# Interface chemistry of a minibinder against a Knr4/Smi1-like domain

A methionine in a surface loop marked out the binding site on the target, a Knr4/Smi1-like domain-containing protein from Proteiniclasticum sp. Its flexible, nonpolar side chain lay between a phenylalanine and a proline, with aspartates close by. All structures and effects on binding described here were inferred by computation, and none was observed experimentally.

Target sequence: MLICLLAIMVNEKLINDNREIKQFDKFEFIEQCKCKVIDIKGDSYMMDWHVIYRELTSKHNYIKPNPPATEKQISDVEKSLGCKLPNDLKELLLDMNGDNWLIFSTEQITEINLSARKLDCFMPLDCLLFFGGNGCGDYYGYPITSQDGVRNDNVFMWDHEYDNRIWKANNLEDAIKKYYNDEI

Starting binder, 65 residues: MKVEDLDFELEDGEEYEILFENEKRGKKYKKTIRIEDEDKKKQVDLLLAMLEKSGKGYIRKKKKK

Predicted starting complex, target first:
């Protein structure tokens, strides 16, 4: 019932930042009912990242979000690394392909992870899927284990100076919020 | 190795040693870690599982000097 009443009155300028809505014709969706307009994709994770980064960019003028990654760019990373990206990272990259501060772009993810796996002077780094860095040579990543593959319910930091793997956050969103709040 | 198999408990602020042997290269490592307040058992188990992707890992108490 609510879906049948859901209508989105759209101005293309007002909704161009929401790619999920671009497919709707303007003004075809609104029956002039007294019900509130309800987002048909109310559980869209892309909308969540857009809201988070709008707030972050308003507080931190040095964050420079890139345009969204394409599905091909995502699949190319996965092929190069030999693993699937967790859904939270994939959805972030499809909304913003790196923020030019903490979060790597798809190309950077490929380059950083492959380069780290080749380093001989540290304990093996194939136990982490790196998605970001602090600008000082330390990388944030998801654990990778033989039993579970990529674990997106934890974030570790590789400390390059001491070759430590330090737990920092519960997930990607937690890591981003903590980092930009100077907690990690 | 699992934290539940230890004959000691992990304590906040204490230092421990992680011993790791890289299976591919046979190289051995010893790292000092400090256990933080949050869910210490899960964090250590996960760290060991990460290292054990490429070898064998153990944790023990660090002796005071």
């Amino acid at each position: 019932m609510l879906i049948c009443l859901l209508a989105i009155m759209v101005n293309e300028k007002l909704i161009n930042d929401n790619r999920e809505i671009k497919q709707f014709d303007k003004f075809e969706f609104i029956e002039q009912c007294k019900c509130k307009v309800i987002d048909i994709k109310g559980d869209s994770y892309m909308m969540d990242w857009h809201v988070i980064y709008r707030e972050l960019t308003s507080k931190h003028n040095y964050i420079k979000p890139n345009p969204p990654a394409t599905e091909k760019q995502i699949s190319d990373v996965e092929k190069s690394l030999g693993c699937k990206l967790p859904n939270d990272l994939k959805e972030l990259l499809l909304d913003m392909n790196g923020d030019n501060w903490l979060i790597f772009s798809t190309e950077q993810i490929t380059e950083i992870n492959l380069s780290a796996r080749k380093l001989d002077c540290f304990m093996p780094l194939d136990c982490l899927l790196f998605f970001g860095g602090n600008g000082c040579g330390d990388y944030y990543g998801y654990p990778i284990t033989s039993q579970d593959g990529v674990r997106n319910d934890n974030v570790f930091m590789w400390d390059h100076e001491y070759d430590n793997r330090i737990w920092k956050a519960n997930n990607l969103e937690d890591a981003i919020k903590k980092y930009y709040n100077d907690e990690i | 190795m699992k934290v539940e198999d230890l004959d000691f408990e992990l304590e906040d602020g204490e230092e421990y040693e992680i011993l790791f042997e890289n299976e591919k290269r046979g190289k051995k490592y010893k790292k000092t870690i400090r256990i933080e307040d949050e869910d210490k058992k899960k964090q250590v188990d996960l760290l060991l599982a990460m290292l054990e992707k490429s070898g064998k890992g153990y944790i023990r108490k660090k002796k005071k000097k």

The binder met this site with two strands, a loop and a helix. Each variant carried two swaps in the binder and was compared with the template, the best design up to that point.

## Contacts from the strands and helix

The first variant combined K31L with A49I, and predicted binding was essentially unchanged, so the starting design remained the template. In the binder's second strand, K31 had packed against the target's M123 and D163 and hydrogen-bonded to the backbone of Y162. Leucine kept only the M123 contact, while isoleucine in the helix touched the target's T145 as alanine had. The binder also adopted a different pose, complicating the comparison.

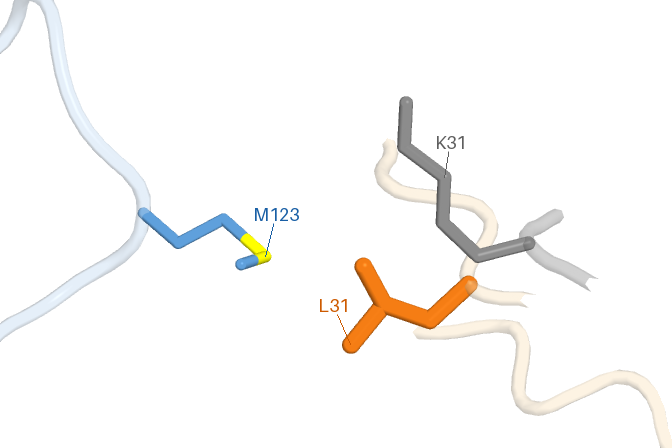
The binder's K31L swap beside target M123, with the old side chain in gray, the new one in orange and target residues in blue. Only one of the repeated predictions is pictured each time, with dashes for its possible hydrogen bonds; the text counts only contacts that most of the models share.

With R25Q and Y29R, predicted binding was much weaker, and no reliable pose emerged. The binder's loop residue R25 had rested on the target's D120, and its strand residue Y29 on F122 and M123. Removing a positive charge near an aspartate or replacing an aromatic ring on a nonpolar patch could each have been responsible.

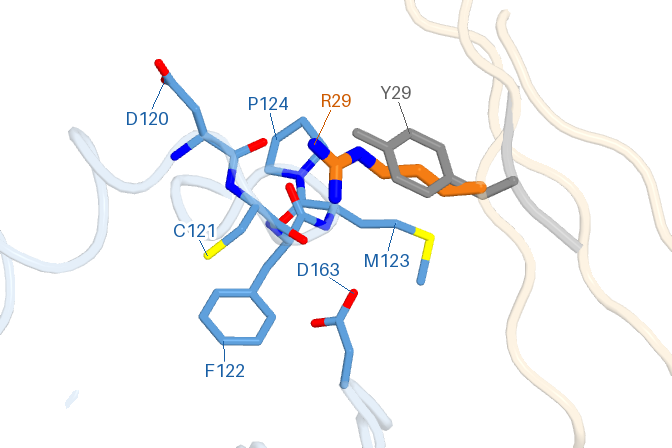
The Y29R swap near target F122, M123 and P124.

Pairing K31N with K53E sharply reduced predicted binding and left the binder's placement uncertain. Asparagine shortened the side chain that had reached the target's Y162 and D163. In the helix, K53 had lain against the target's D126, C127, I144 and T145, where a glutamate might be repelled by the aspartate.

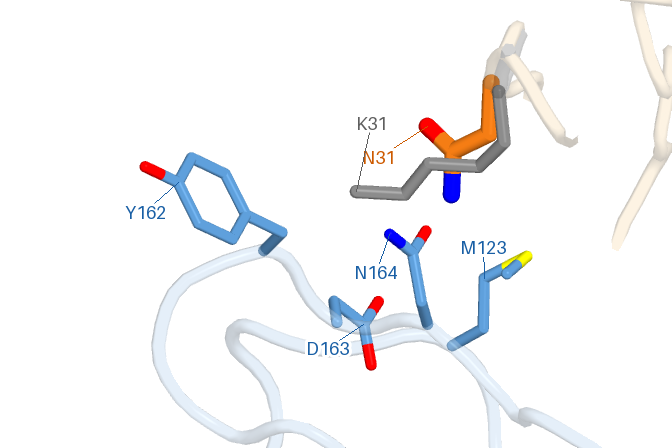
The K31N swap near target M123, Y162 and D163.

K31A with Q43D was also expected to hurt greatly, and the complex could not be modelled with confidence. Alanine removed most of the binder's lysine side chain, while the short, charged aspartate replaced a helix glutamine that had packed on the target's W167. Their separate costs could not be told apart.

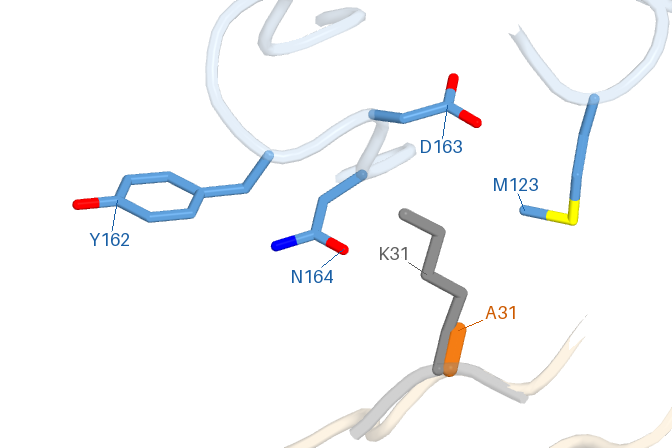
The K31A swap near target M123, Y162 and D163.

The variant carrying L46R and K53L showed far weaker predicted binding, again without a dependable pose. The binder's L46 had sat against the target's P143, N154 and F156, a largely nonpolar surface that probably suited arginine poorly. Leucine at position 53 meanwhile removed the positive charge beside the target's D126.

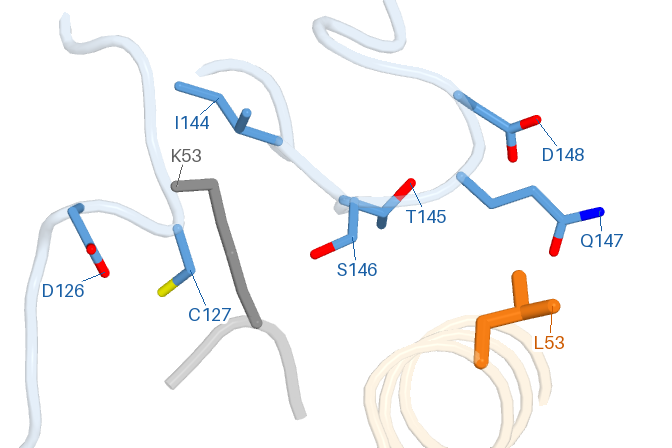
The K53L swap near target D126, C127, I144 and T145.

## The rim and the adjoining helix

When N22D and K27V were introduced, predicted binding improved, and this variant became the template. In the binder's first strand, D22 packed on the target's P124, which asparagine had only grazed. In the second, V27 made no lasting contact, whereas lysine had brushed the target's D120. The binder's R25 also gained a hydrogen bond to the backbone of target F122. A better-seated loop was one possible explanation, though neither swap could be credited alone.

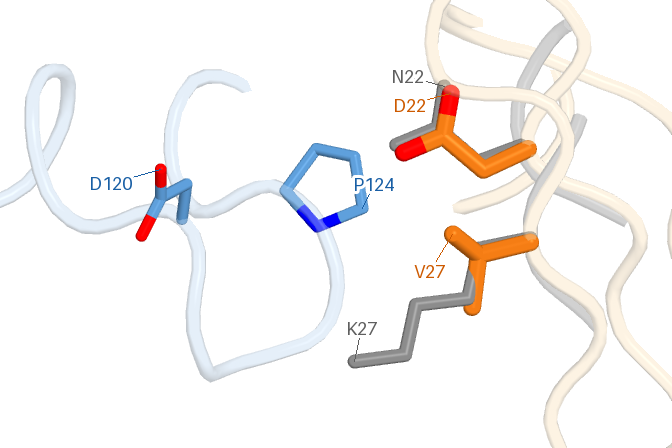
The N22D and K27V swaps with target D120 and P124.

K42P and Q43V together caused a large fall in predicted binding, with no trustworthy pose. The binder's K42 had only skimmed the target's D153 and N154, but proline can disrupt a helix wherever its side chain points. Valine, itself a poor helix former, replaced the glutamine facing the target's W167.

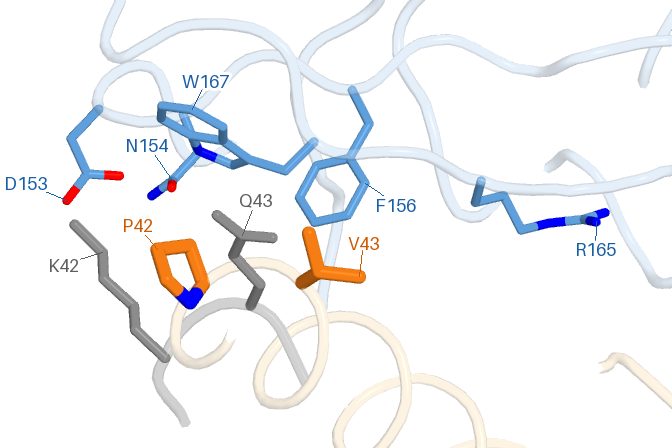
The K42P and Q43V swaps near target D153, N154 and W167.

For K42Y with L51W, predicted binding was greatly reduced. Both helix residues gained contacts: tyrosine hydrogen-bonded to the target's R151 and N154, and tryptophan reached C127 and R165 as well as leucine's partner, M123. However, the pose shifted, separating the binder's A49 from target T145 and its K53 from I144. The bulkier rings may have displaced the helix.

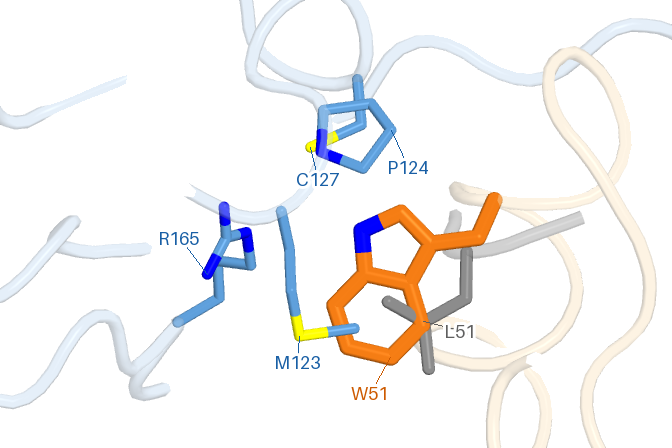
The L51W swap with target M123, C127 and R165.

The swaps R25K and K41E gave stronger predicted binding, and both were carried into a new template. The binder's R25 had packed on the target's D120 and hydrogen-bonded to the backbone of L119 and F122. Lysine instead formed a salt bridge with D120 and a hydrogen bond to its backbone. Position 41 had no steady target contact before or after, but the binder's K31 gained a salt bridge to target D163. Better charge pairing plausibly contributed.

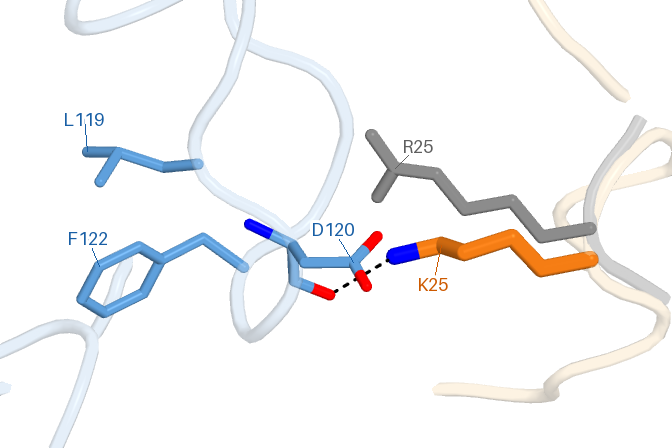
The R25K swap with target L119, D120 and F122.

## The helix face and its flanking charges

K31L returned, now with Q43N, and predicted binding dropped steeply. Leucine lost the lysine's contacts with the target's M123, Y162 and D163, and asparagine scarcely reached W167. As the pose shifted, the binder's L51 also left target M123. The earlier tolerance of K31L pointed toward Q43N, although both the template and the accompanying swap differed.

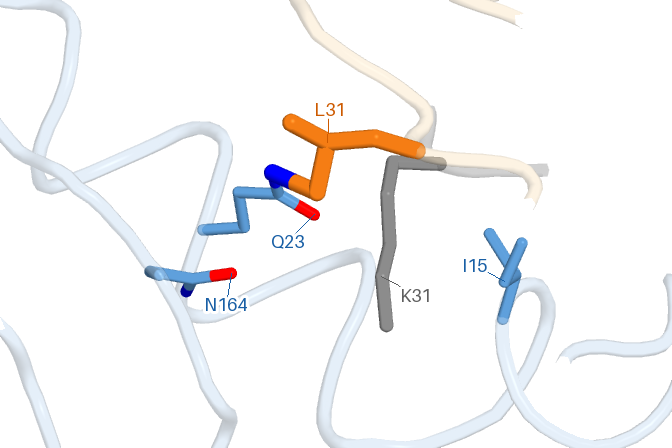
The K31L swap with target I15, Q23 and N164.

Combining Q43N with K53D made predicted binding much weaker. In a shifted pose, asparagine packed on the target's I166 and hydrogen-bonded to the backbone of W167. Aspartate abandoned the lysine's site around target D126, possibly through charge repulsion, and bonded to S146. The binder's F20 also lost target M123, so the new hydrogen bonds came at the expense of established packing.

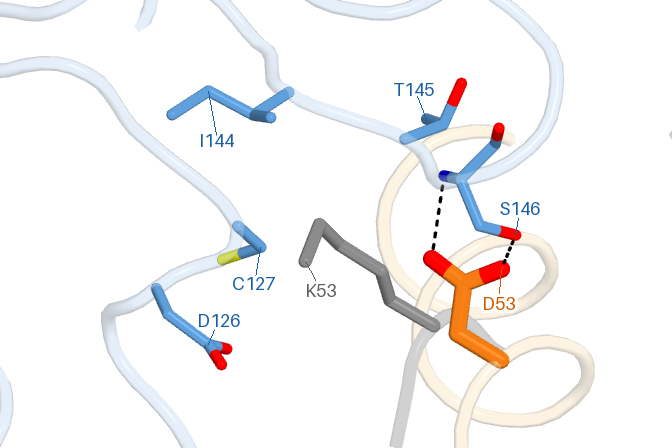
The K53D swap near target D126, T145 and S146.

K25E and S54G were expected to hurt binding severely. Glutamate lost the lysine's salt bridge and hydrogen bond to the target's D120, as might be expected between like charges. Glycine barely reached the target's P124, on which serine had packed, and may have loosened the helix. The salt bridge from binder K31 to target D163 disappeared too.

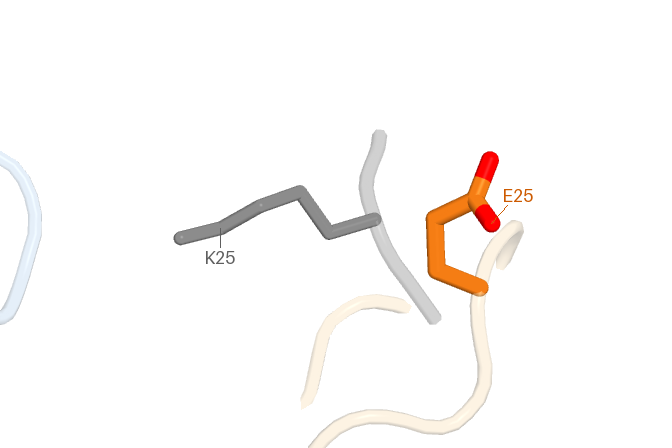
A close-up of the binder's K25E swap.

With M50V and L51E, predicted binding was far weaker and the pose was unresolved. The binder's M50 had stretched across the target's C127, L128, P143, F156 and R165, a span probably too wide for valine. Glutamate put a charge where the binder's L51 had covered target M123.

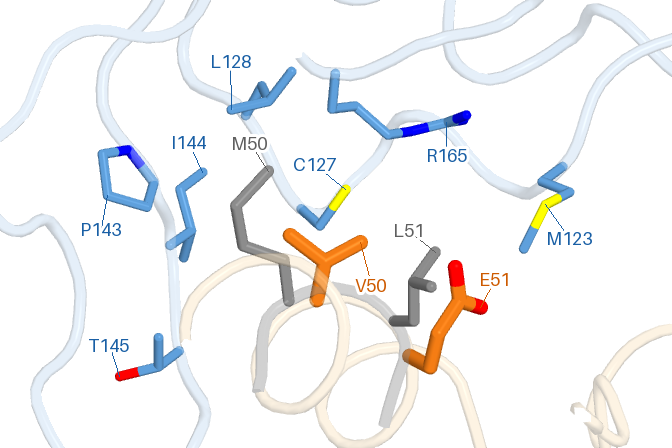
The M50V and L51E swaps near target M123, C127, L128 and P143.

D22E with L47P reduced predicted binding. Glutamate preserved the contact with the target's P124, whereas proline packed on F156 instead of leucine's partner, R165. The pose shifted, the binder's Y29 lost target F122, and its K31 lost the salt bridge to D163. Distortion of the helix by proline was a likely cause.

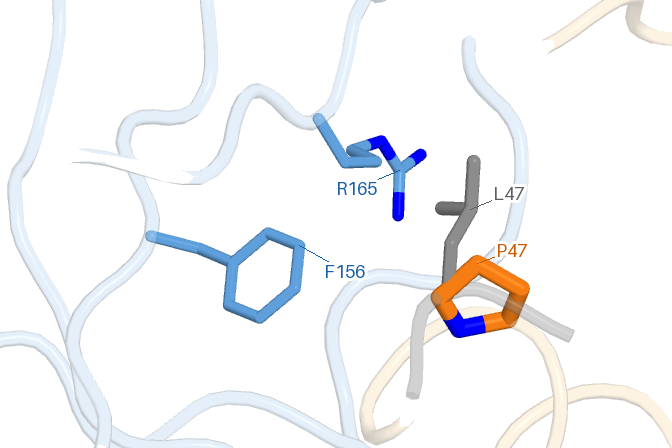
The L47P swap with target F156 and R165.

The variant with K42F and Q43E had much weaker predicted binding. Phenylalanine packed on the target's F156 and W167, where lysine had made only glancing contacts, and glutamate extended the glutamine's footprint from W167 to F156, R165 and I166. Yet the pose shifted, costing the binder's K25 its hydrogen bond to target D120 and its K31 the salt bridge to D163. These losses apparently outweighed the added packing.

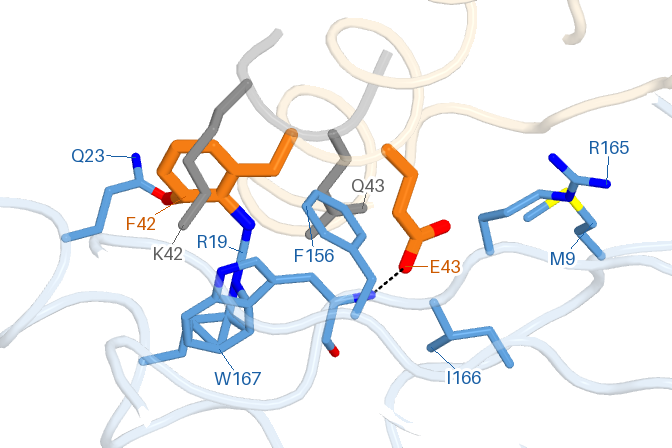
The K42F and Q43E swaps with target F156, R165, I166 and W167.

## Around the target's loop aspartates

After K53R and G57A, predicted binding was improved, and the variant took over as template. Arginine retained the lysine's packing on the target's C127, I144 and T145, reached S146, and formed both a salt bridge and a backbone hydrogen bond with D126. Its long side chain and broad charged tip appeared to suit this mixed surface. Position 57, in the binder's third strand, had no steady target contact with either residue, although an effect on the fold could not be excluded.

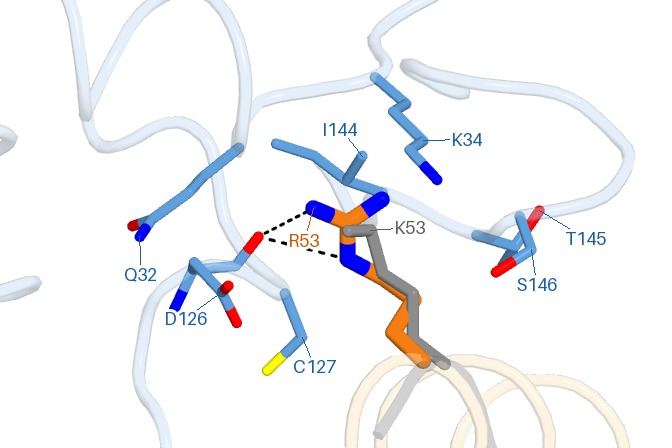
The K53R swap with target D126, C127, I144, T145 and S146.

K25M together with A49N weakened predicted binding. Methionine, lacking a charged amino group, lost the lysine's hydrogen bonds to the backbone of target D120 and F122. Asparagine still touched the target's T145, as alanine had. The binder's S54 gained a hydrogen bond to target D126, but its R53 lost the salt bridge there, so either region could have contributed.

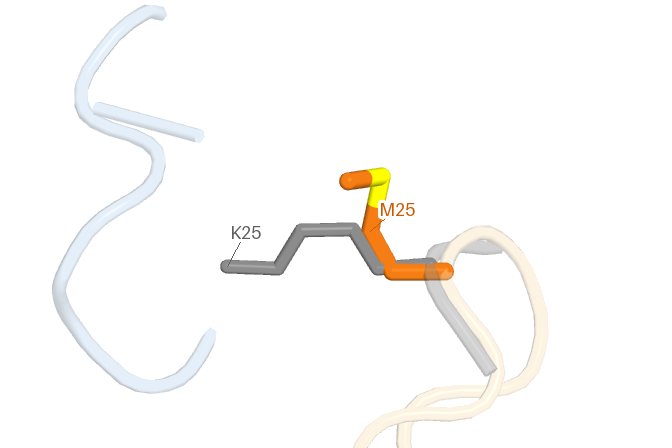
A close-up of the binder's K25M swap.

## The interface as a whole

The best design carried N22D, R25K, K27V, K41E, K53R and G57A. Its predicted binding was much stronger than that of the starting binder, and its interface was modelled with confidence.

Final sequence: MKVEDLDFELEDGEEYEILFEDEKKGVKYKKTIRIEDEDKEKQVDLLLAMLERSGKAYIRKKKKK

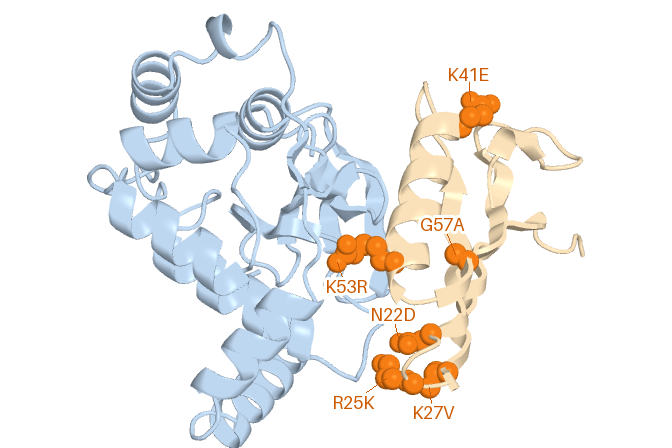
The final complex, with the target in pale blue, the binder in pale orange and the side chains that differ from the start as orange spheres.

Because swaps were always paired, preferences at single positions remained inferences. The predictions favored keeping a nonpolar core: the binder's F20, Y29 and L51 around the target's M123, and its L46, L47 and M50 over the surface bearing target P143, F156 and R165. Every variant that replaced the binder's Q43, opposite target W167, fared much worse.

Around this core, the predictions favored long, positively charged binder side chains facing the target's aspartates: K25 near D120, R53 at D126 and, less strictly, K31 at D163. Small residues such as the binder's D22 and S54 completed the packing on target P124. They disfavored acidic residues at binder positions 25 and 53, new charges in the core, proline within the helix, and bulky rings at positions 42 and 51 that added local contacts while the rest of the interface slipped.